# Design review: an antibody Fv against UPF0102 protein FHS79_001107

Target, from Alphaproteobacteria: MPGRRQRAERRGRWAEAAAALYLQAKGYRILARRVRTRVGEVDIVARHGDTLVFVEVKLRSTLDSGHQALHPAARQRIDAAARVLTPRYLGACTTTRIDAVLIRPWGWPQHLIAAWRETGRWT

Starting Fv: VH: EVQLVQSGAEVKKPGESLKISCKGSGYTFTYTAIAWVRQMPGKGLEWMGMILPVYGYTRYSPSFQGQVTISADKSITTAYLQWSSLKASDTAMYYCARGMRDNFSGEQYWGQGTLVTVSS VL: DIVMTQTPLSSPVTLGQPASISCRSSQSLLNDRGDNLLSWLQQRPGQPPRLLIYKASSRASGVPDRFSGSGAGTDFTLKISRVEAEDVGVYYCMQHVQKPFTFGGGTKVEIK

Here is the predicted structure of the unmutated complex.
């Protein structure tokens, strides 16, 4: 029980650190990482321009498709967390967004901007 | 194209309630903050507060906290400014605006204004 | 609250001559990226405000190049190199570094 959870936690932290570095290289400012709320944890809180961005990080260690990163349950969780965190992090930002970053151990990260919205796009 | 269309002019008496509206189109209304700005006759501009519709998050200038209510209806992309009991000193032009903070595109959009006249 | 002080209150100008408007803030308007979060707005008679300048010196889309902004920190200037009849109106500086956002008192530009 402890060993398996510790290994999963270490891989999650590695993927999160990789996502943060990738977003910084794309001009994002990281405001916080692994932010806990009563309704869950947000992997990365970032700012890009005047947009407050909540980021879900997924580690793709199997043959996952991009569709699995868009599960409705994940949306409900991060949306609930974003609602609780917005008063703390919004500052002077005028827009909010939820993104997903898919980390692959053997490839470049995939970044889905505005995940779970019709206008979402991979970059 | 981004448009903010406000409700028409209002003539009211002190003590009456009022709710004026601002309908946004041509952008992601739900995820973008919209602000209200007051301009008293012959005076300058005053930022009253804002709402982020997706979460119902409001922020008020201290001068307006408790004096008005800002709300939004995401389903019809409309923001509201509301008084429970108008005073003569509420006579002013009221604007809704988005992009009050400088964004990277240099874009800012204003409604046409709603003139509210409160007289006994 | 950040207090914004504009001078002059009124700037009567001969057509074709320059105008200069000053804005001073009670606190620095620099953000954590080094941008000066100061905007200049124009309000023509009977119209809503219109963005002219953002980030102290960047012209908004469709704004003529006779409008220029300068300054940093707490002192900012809007210049109109050659005033035209359509430039009549009231000009406001506005800070958006922290809420509540605040405006200067306005400067009326009018033709002599």
């Amino acid at each position: 029980m402890p060993g398996r959870r510790q290994r999963a936690e270490r891989r999650g932290r590695w993927a999160e650190a990789a996502a943060a570095l990738y977003l910084q290289a794309k001009g994002y400012r990281i405001l916080a990482r692994r932010v806990r709320t009563r309704v869950g944890e947000v992997d990365i809180v970032a700012r890009h321009g005047d947009t407050l961005v909540f980021v879900e990080v997924k580690l793709r260690s199997t043959l996952d498709s991009g569709h699995q990163a868009l599960h409705p349950a994940a949306r409900q969780r991060i949306d609930a967390a974003a609602r609780v965190l917005t008063p703390r992090y919004l500052g002077a930002c005028t827009t909010t967004r939820i993104d997903a970053v898919l980390i692959r151990p053997w490839g470049w990260p995939q970044h889905l901007i505005a995940a779970w919205r019709e206008t979402g796009r991979w970059t | 194209e981004v448009q903010l269309v406000q409700s028409g002019a209002e003539v009211k008496k002190p003590g009456e309630s009022l709710k004026i509206s601002c309908k946004g189109s041509g952008y992601t209304f739900t995820y973008t903050a919209i602000a209200w700005v007051r301009q008293m006759p012959g005076k300058g501009l005053e930022w009253m507060g804002m709402i982020l519709p997706v979460y119902g998050y409001t922020r008020y200038s201290p001068s307006f906290q408790g004096q008005v209510t800002i709300s939004a209806d995401k389903s019809i992309t409309t923001a509201y400014l509301q008084w429970s009991s108008l005073k003569a000193s509420d006579t002013a032009m009221y604007y809704c605006a988005r992009g009050m903070r400088d964004n990277f595109s240099g874009e800012q959009y204003w409604g046409q204004g709603t003139l509210v006249t409160v007289s006994s | 609250d950040i207090v914004m002080t504009q001078t002059p209150l009124s700037s009567p100008v001969t057509l074709g001559q320059p105008a200069s408007i000053s804005c001073r803030s009670s606190q620095s308007l620099l953000n954590d990226r080094g941008d000066n979060l100061l905007s200049w707005l124009q309000q023509r008679p009977g119209q809503p405000p219109r963005l002219l300048i953002y980030k102290a010196s960047s012209r908004a889309s469709g704004v003529p190049d006779r409008f220029s902004g300068s300054g940093a920190g707490t002192d900012f200037t809007l210049k109109i190199s050659r005033v035209e009849a359509e430039d009549v109106g009231v000009y406001y500086c506005m800070q958006h570094v922290q809420k509540p956002f605040t405006f200067g008192g306005g400067t009326k530009v009018e033709i002599k």

The site combined a target helix running through D79, R83 and L90, a loop from G91 to T94, and the strand carrying T96. Target arginines flanked it, with R29 and R47 by the light chain and R75 and R117 by the heavy chain. In the starting design, heavy Y31 and heavy A33 made backbone-to-backbone hydrogen bonds with target T96 and T94, respectively, while CDR-H2 lay against the helix.

Every structure and binding effect described here was computed rather than measured. Binder residues are labelled heavy or light and numbered sequentially along each chain. Each round was built on, and compared with, the current lead, meaning the best design up to that point.

## CDR-H2 and the target helix

In round 1, with heavy L52H + light K99L in place, the binder was predicted to bind far worse. Heavy L52 had rested against target L90 and T96, and light K99 had hydrogen-bonded to the backbone of target G91. The variant could not be placed reliably, so its contacts were unknown. A polar ring may have suited the leucine's nonpolar surroundings poorly, but neither replacement was tested alone.

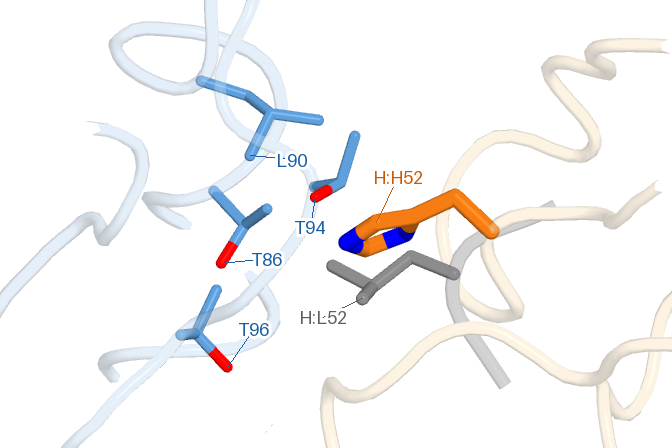
Heavy L52H near target L90 and T96, with the old side chain gray, the new one orange and target residues blue. Dashes in these pictures mark polar contacts in a single prediction; the text counts only contacts that most of the models share.

Incorporating heavy Y55L in round 2 was expected to reduce affinity sharply. The tyrosine had hydrogen-bonded to target D79, lain against target A82, R83 and T86, and made a backbone hydrogen bond with that same arginine. No dependable pose emerged for leucine, which probably lacked both the reach to cover the helix and the hydroxyl to engage the aspartate.

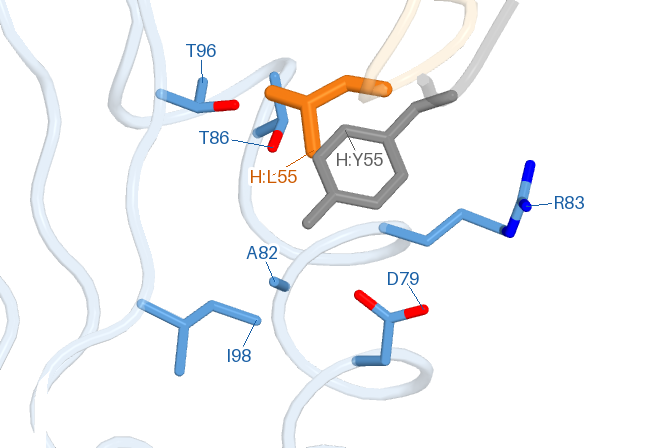
Heavy Y55L, laid onto the earlier pose, near target D79, A82, R83 and T86.

Round 3 tried heavy Y55P + light F101M: a far worse predicted binder, with no trustworthy pose. The pair removed the same tyrosine and a phenyl ring that had touched target A92. Proline also restricts the backbone and may have distorted CDR-H2, although losing the tyrosine could have been enough.

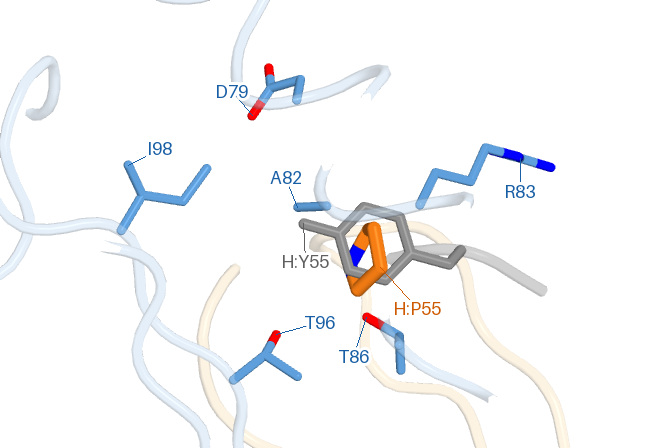
Heavy Y55P beside target D79, A82, R83 and T86.

With heavy L52Q + light D32W in round 4, modelled binding was again far weaker. A polar side chain replaced the leucine against target L90 and T96, while a bulky neutral one replaced the aspartate that formed salt bridges with target R29 and R47. The model gave no convincing arrangement, and either loss could have been responsible.

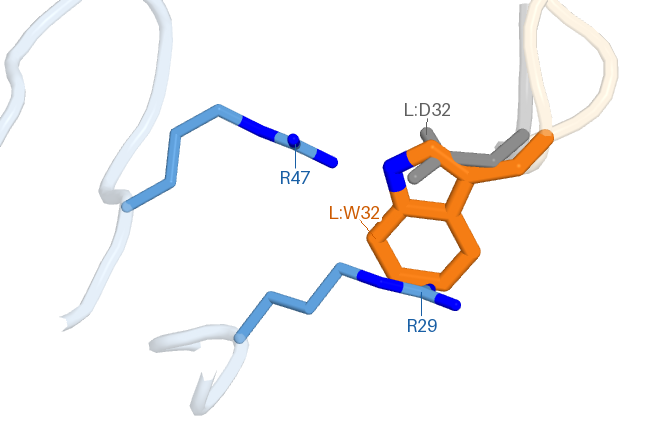
Light D32W, superimposed on the earlier pose, beside target R29 and R47.

Introducing heavy Y31R + heavy Y55L in round 5 greatly lowered predicted affinity and left the pose uncertain. Heavy Y31 had leaned on target R117, where another arginine might be repelled. However, heavy Y55L had already caused a large drop alone, so this round said little about the arginine.

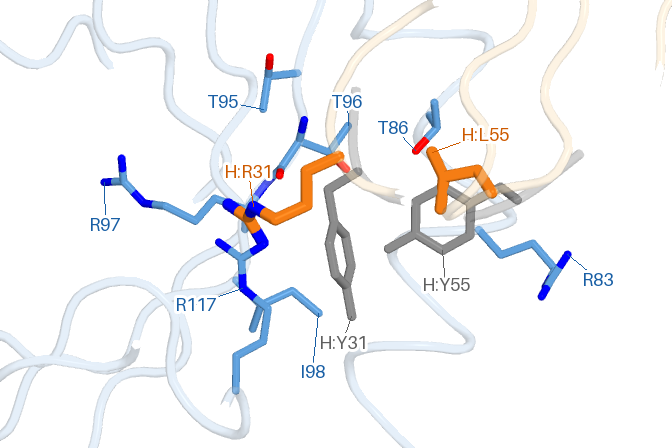
Heavy Y55L and heavy Y31R on the earlier pose, with target R83, T86, T96 and R117.

## CDR-H1, CDR-H3 and the charged flanks

Round 6 tested heavy T28D alone: a better binder by prediction, and it became the current lead. Threonine had only grazed target R117, and aspartate made no persistent contact in this model. Direct contacts therefore did not explain the gain, though longer-range attraction to the arginine was possible.

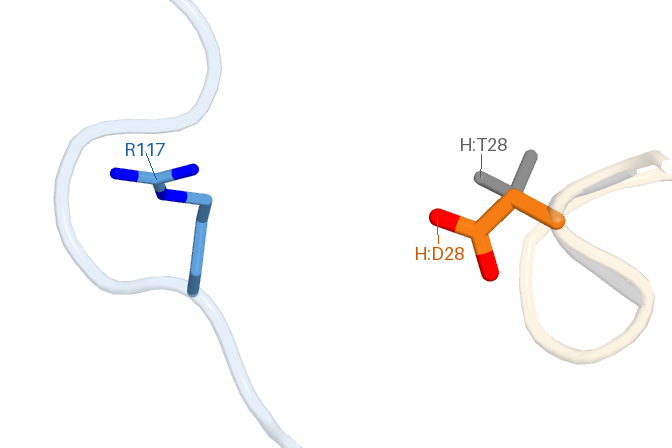
Heavy T28D near target R117.

With heavy R101H + light D32I in round 7, the Fv was expected to bind much more weakly, and its position on the target was unresolved. In the current lead, heavy R101 had formed a salt bridge with target D50, and light D32 had paired with target R29 and R47. Mostly neutral histidine and nonpolar isoleucine presumably gave up that charge pairing, though their effects could not be separated.

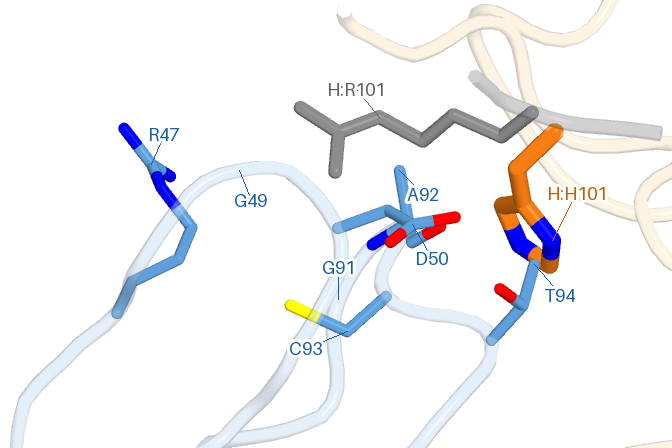
Heavy R101H among target R47, D50, A92 and T94.

Incorporating heavy Y31L + light F101L in round 8 reduced computed affinity. Heavy L31 kept the backbone bond to target T96 and touched target T96 and R117, but light L101 lost the phenylalanine's hold on target A92. Elsewhere, light D32 parted from target R29, and light K99 lost its bond to the backbone of target C93. Heavy R101 gained a bond to the backbone of target G91, but heavy D102 approached the like-charged target D50. The cost may thus have been spread across several loops.

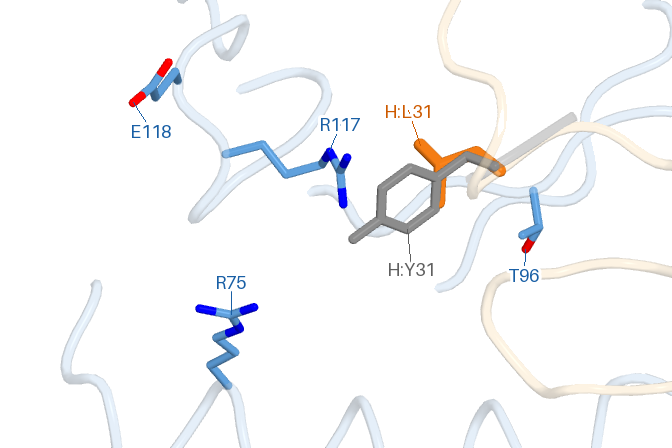
Heavy Y31L with target R75, T96 and R117.

Round 9 brought heavy Y31E + light H96T: a better predicted binder, and both replacements were carried forward. Glutamate kept the backbone bond to target T96, packed against that residue and added salt bridges to target R75 and R117. Light T96, like the histidine before it, scarcely reached target A92. Heavy D28 now met target R117, and light F101 shifted from target A92 to T94. An acid between arginines was an appealing explanation, but this pair did not isolate it.

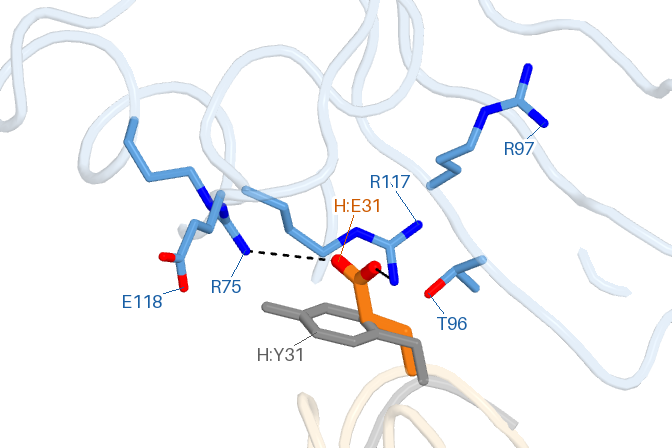
Heavy Y31E with target R75, T96 and R117.

With heavy E31M + heavy R101M in round 10, predicted binding was far worse. Heavy M31 retained the backbone bond and touched target R117, but the salt bridges were gone. Heavy R101 had paired with target D50 and bonded to the backbone of target A92, whereas methionine merely lay along target A92, C93 and T94. Light R33 also came close to the like-charged target R47. Nonpolar contact apparently could not make up for the combined loss of charge pairing.

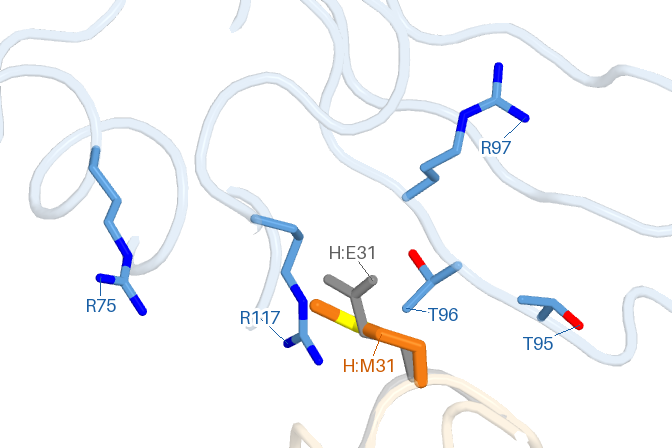
Heavy E31M near target R75, T96 and R117.

Adding heavy V54F + heavy N103R in round 11 cut expected affinity severely, and no reliable complex was obtained. Heavy V54 had only brushed target R83 and T96, as heavy N103 had target G49 and D50. Such faint contacts did not account for the drop, though the larger side chains may have lacked room.

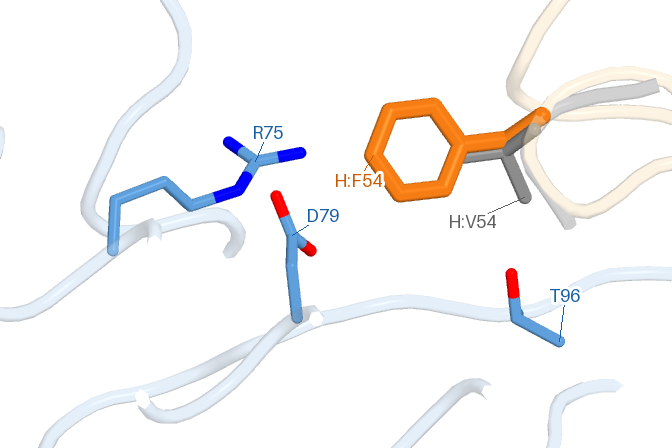
Heavy V54F, placed on the earlier pose, near target R75, D79 and T96.

## The light-chain loops and the heavy-chain rim

Round 12 combined heavy F104D + light K99L: essentially no change in predicted binding, so the current lead stayed. Heavy D104 gave up the phenylalanine's packing against target H48 and G49. Light L99 still touched target A92 but lost the bonds to the backbone of target G91 and C93. These contacts seemed dispensable, which pointed toward heavy L52H as the likelier cause in round 1, albeit in a different background.

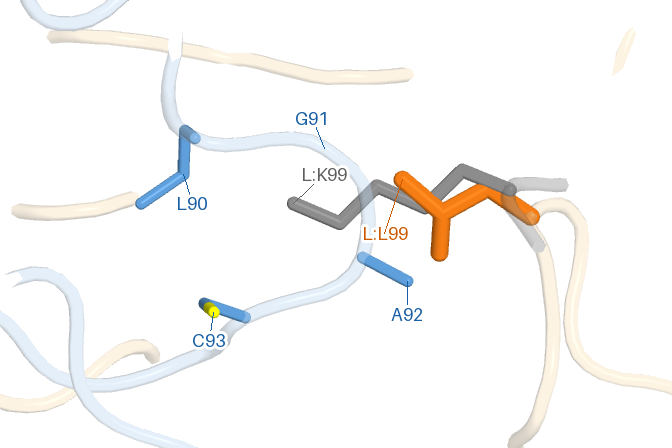
Light K99L beside target G91, A92 and C93.

With light V97T in round 13, the Fv was modelled to bind about as well as before, and the replacement was not kept. Both similarly sized side chains only skimmed target A92, so the added hydroxyl probably had little to act on.

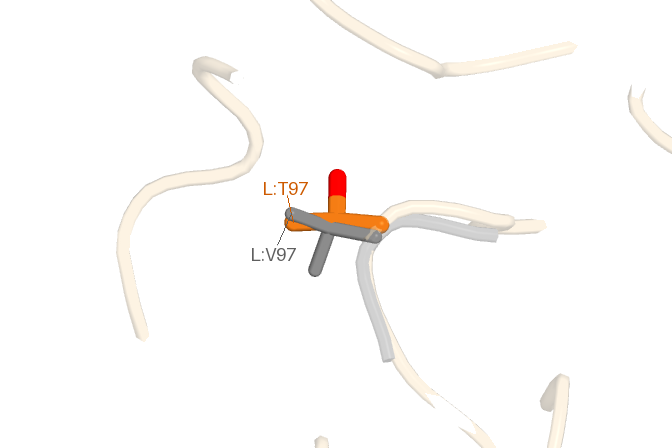
Light V97T, with no target residue close enough to be drawn.

Incorporating heavy E31Y + light K99F in round 14 left computed affinity about the same, and neither was retained. Tyrosine lost the salt bridges but kept the backbone bond and packed against target T96 and R117, while heavy T32 gained contact with target T95. Light F99 traded hydrogen bonds for packing against target G91 and A92. Either the new packing compensated, or the glutamate mattered less than round 9 had suggested.

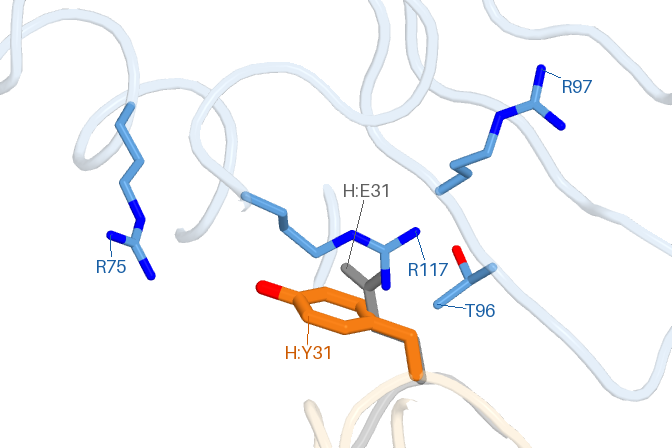
Heavy E31Y beside target R75, T96 and R117.

Round 15 paired heavy D28Q + light K99T: no appreciable change in expected binding, and the current lead stood. Heavy D28 by then formed a salt bridge with target R117, which glutamine replaced with a hydrogen bond, suggesting that a neutral polar partner could also serve. Light T99 kept contact with target A92 but lost the lysine's hydrogen bonds, while heavy R59 picked up the backbone of target G91.

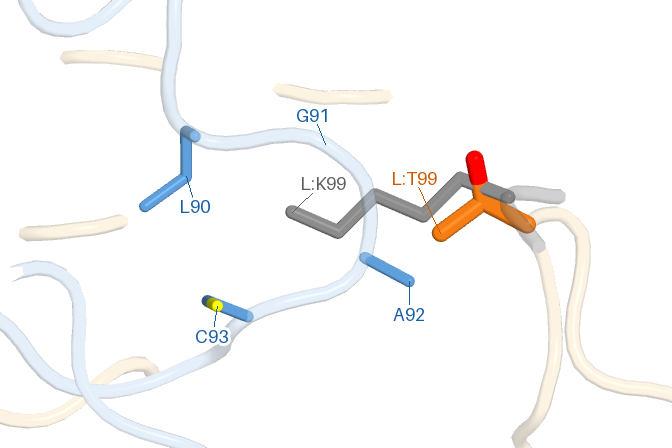
Light K99T near target G91, A92 and C93.

With heavy G56D + light R33D in round 16, the binder was predicted to bind better and became the current lead. Light R33 had hardly reached target G27, whereas light D33 formed salt bridges with target R29 and R47. Heavy D56, like the glycine, only grazed target R83. The gain came despite heavy R101 approaching the like-charged target R47. Charge reversal beside the arginines was the more visible explanation, but a contribution from heavy D56 could not be excluded.

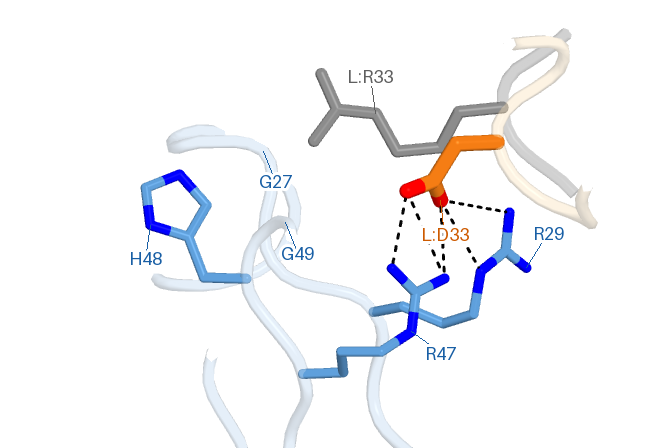
Light R33D with target G27, R29 and R47.

## The interface as a whole

The best design overall came from round 16 and carried heavy T28D + heavy Y31E + heavy G56D + light R33D + light H96T. It was predicted to bind far better than the start, with a confidently modelled interface.

Final Fv: VH: EVQLVQSGAEVKKPGESLKISCKGSGYDFTETAIAWVRQMPGKGLEWMGMILPVYDYTRYSPSFQGQVTISADKSITTAYLQWSSLKASDTAMYYCARGMRDNFSGEQYWGQGTLVTVSS VL: DIVMTQTPLSSPVTLGQPASISCRSSQSLLNDDGDNLLSWLQQRPGQPPRLLIYKASSRASGVPDRFSGSGAGTDFTLKISRVEAEDVGVYYCMQTVQKPFTFGGGTKVEIK

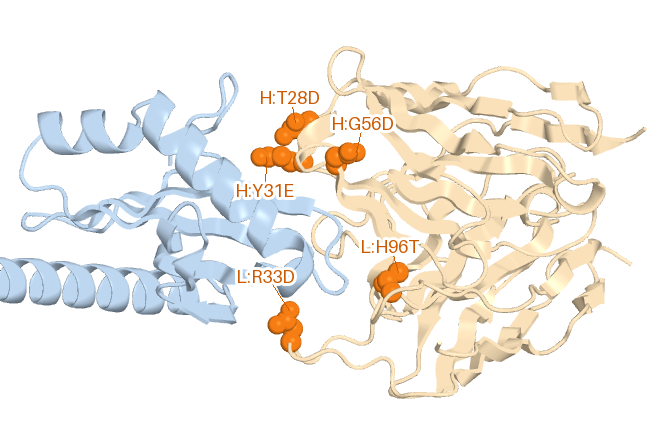
The whole final complex, with the target pale blue, the binder pale orange and side chains that differ from the start as orange spheres.

The predictions favored an aromatic and nonpolar centre against the target helix. Tyrosine at heavy 55 had the most direct support, while the case for leucine at heavy 52 rested on paired replacements. Heavy Y57 and the backbone bonds from heavy 31 and 33 completed this centre, though their importance was not tested directly.

Around it, the models favored acids facing the target's arginines: light 32 and 33 toward target R29 and R47, and heavy 28 and 31 toward the flank bearing target R75 and R117. That flank also accepted glutamine at heavy 28 or tyrosine at heavy 31, each within a pair. Arginine at heavy 101 appeared worth keeping opposite target D50, whereas light 97, light 99 and heavy 104 looked more permissive. The predictions argued against replacing heavy Y55 and, less directly, against polar residues at heavy 52, enlarging heavy 54 and 103 together, or removing the charges of light D32 and heavy R101.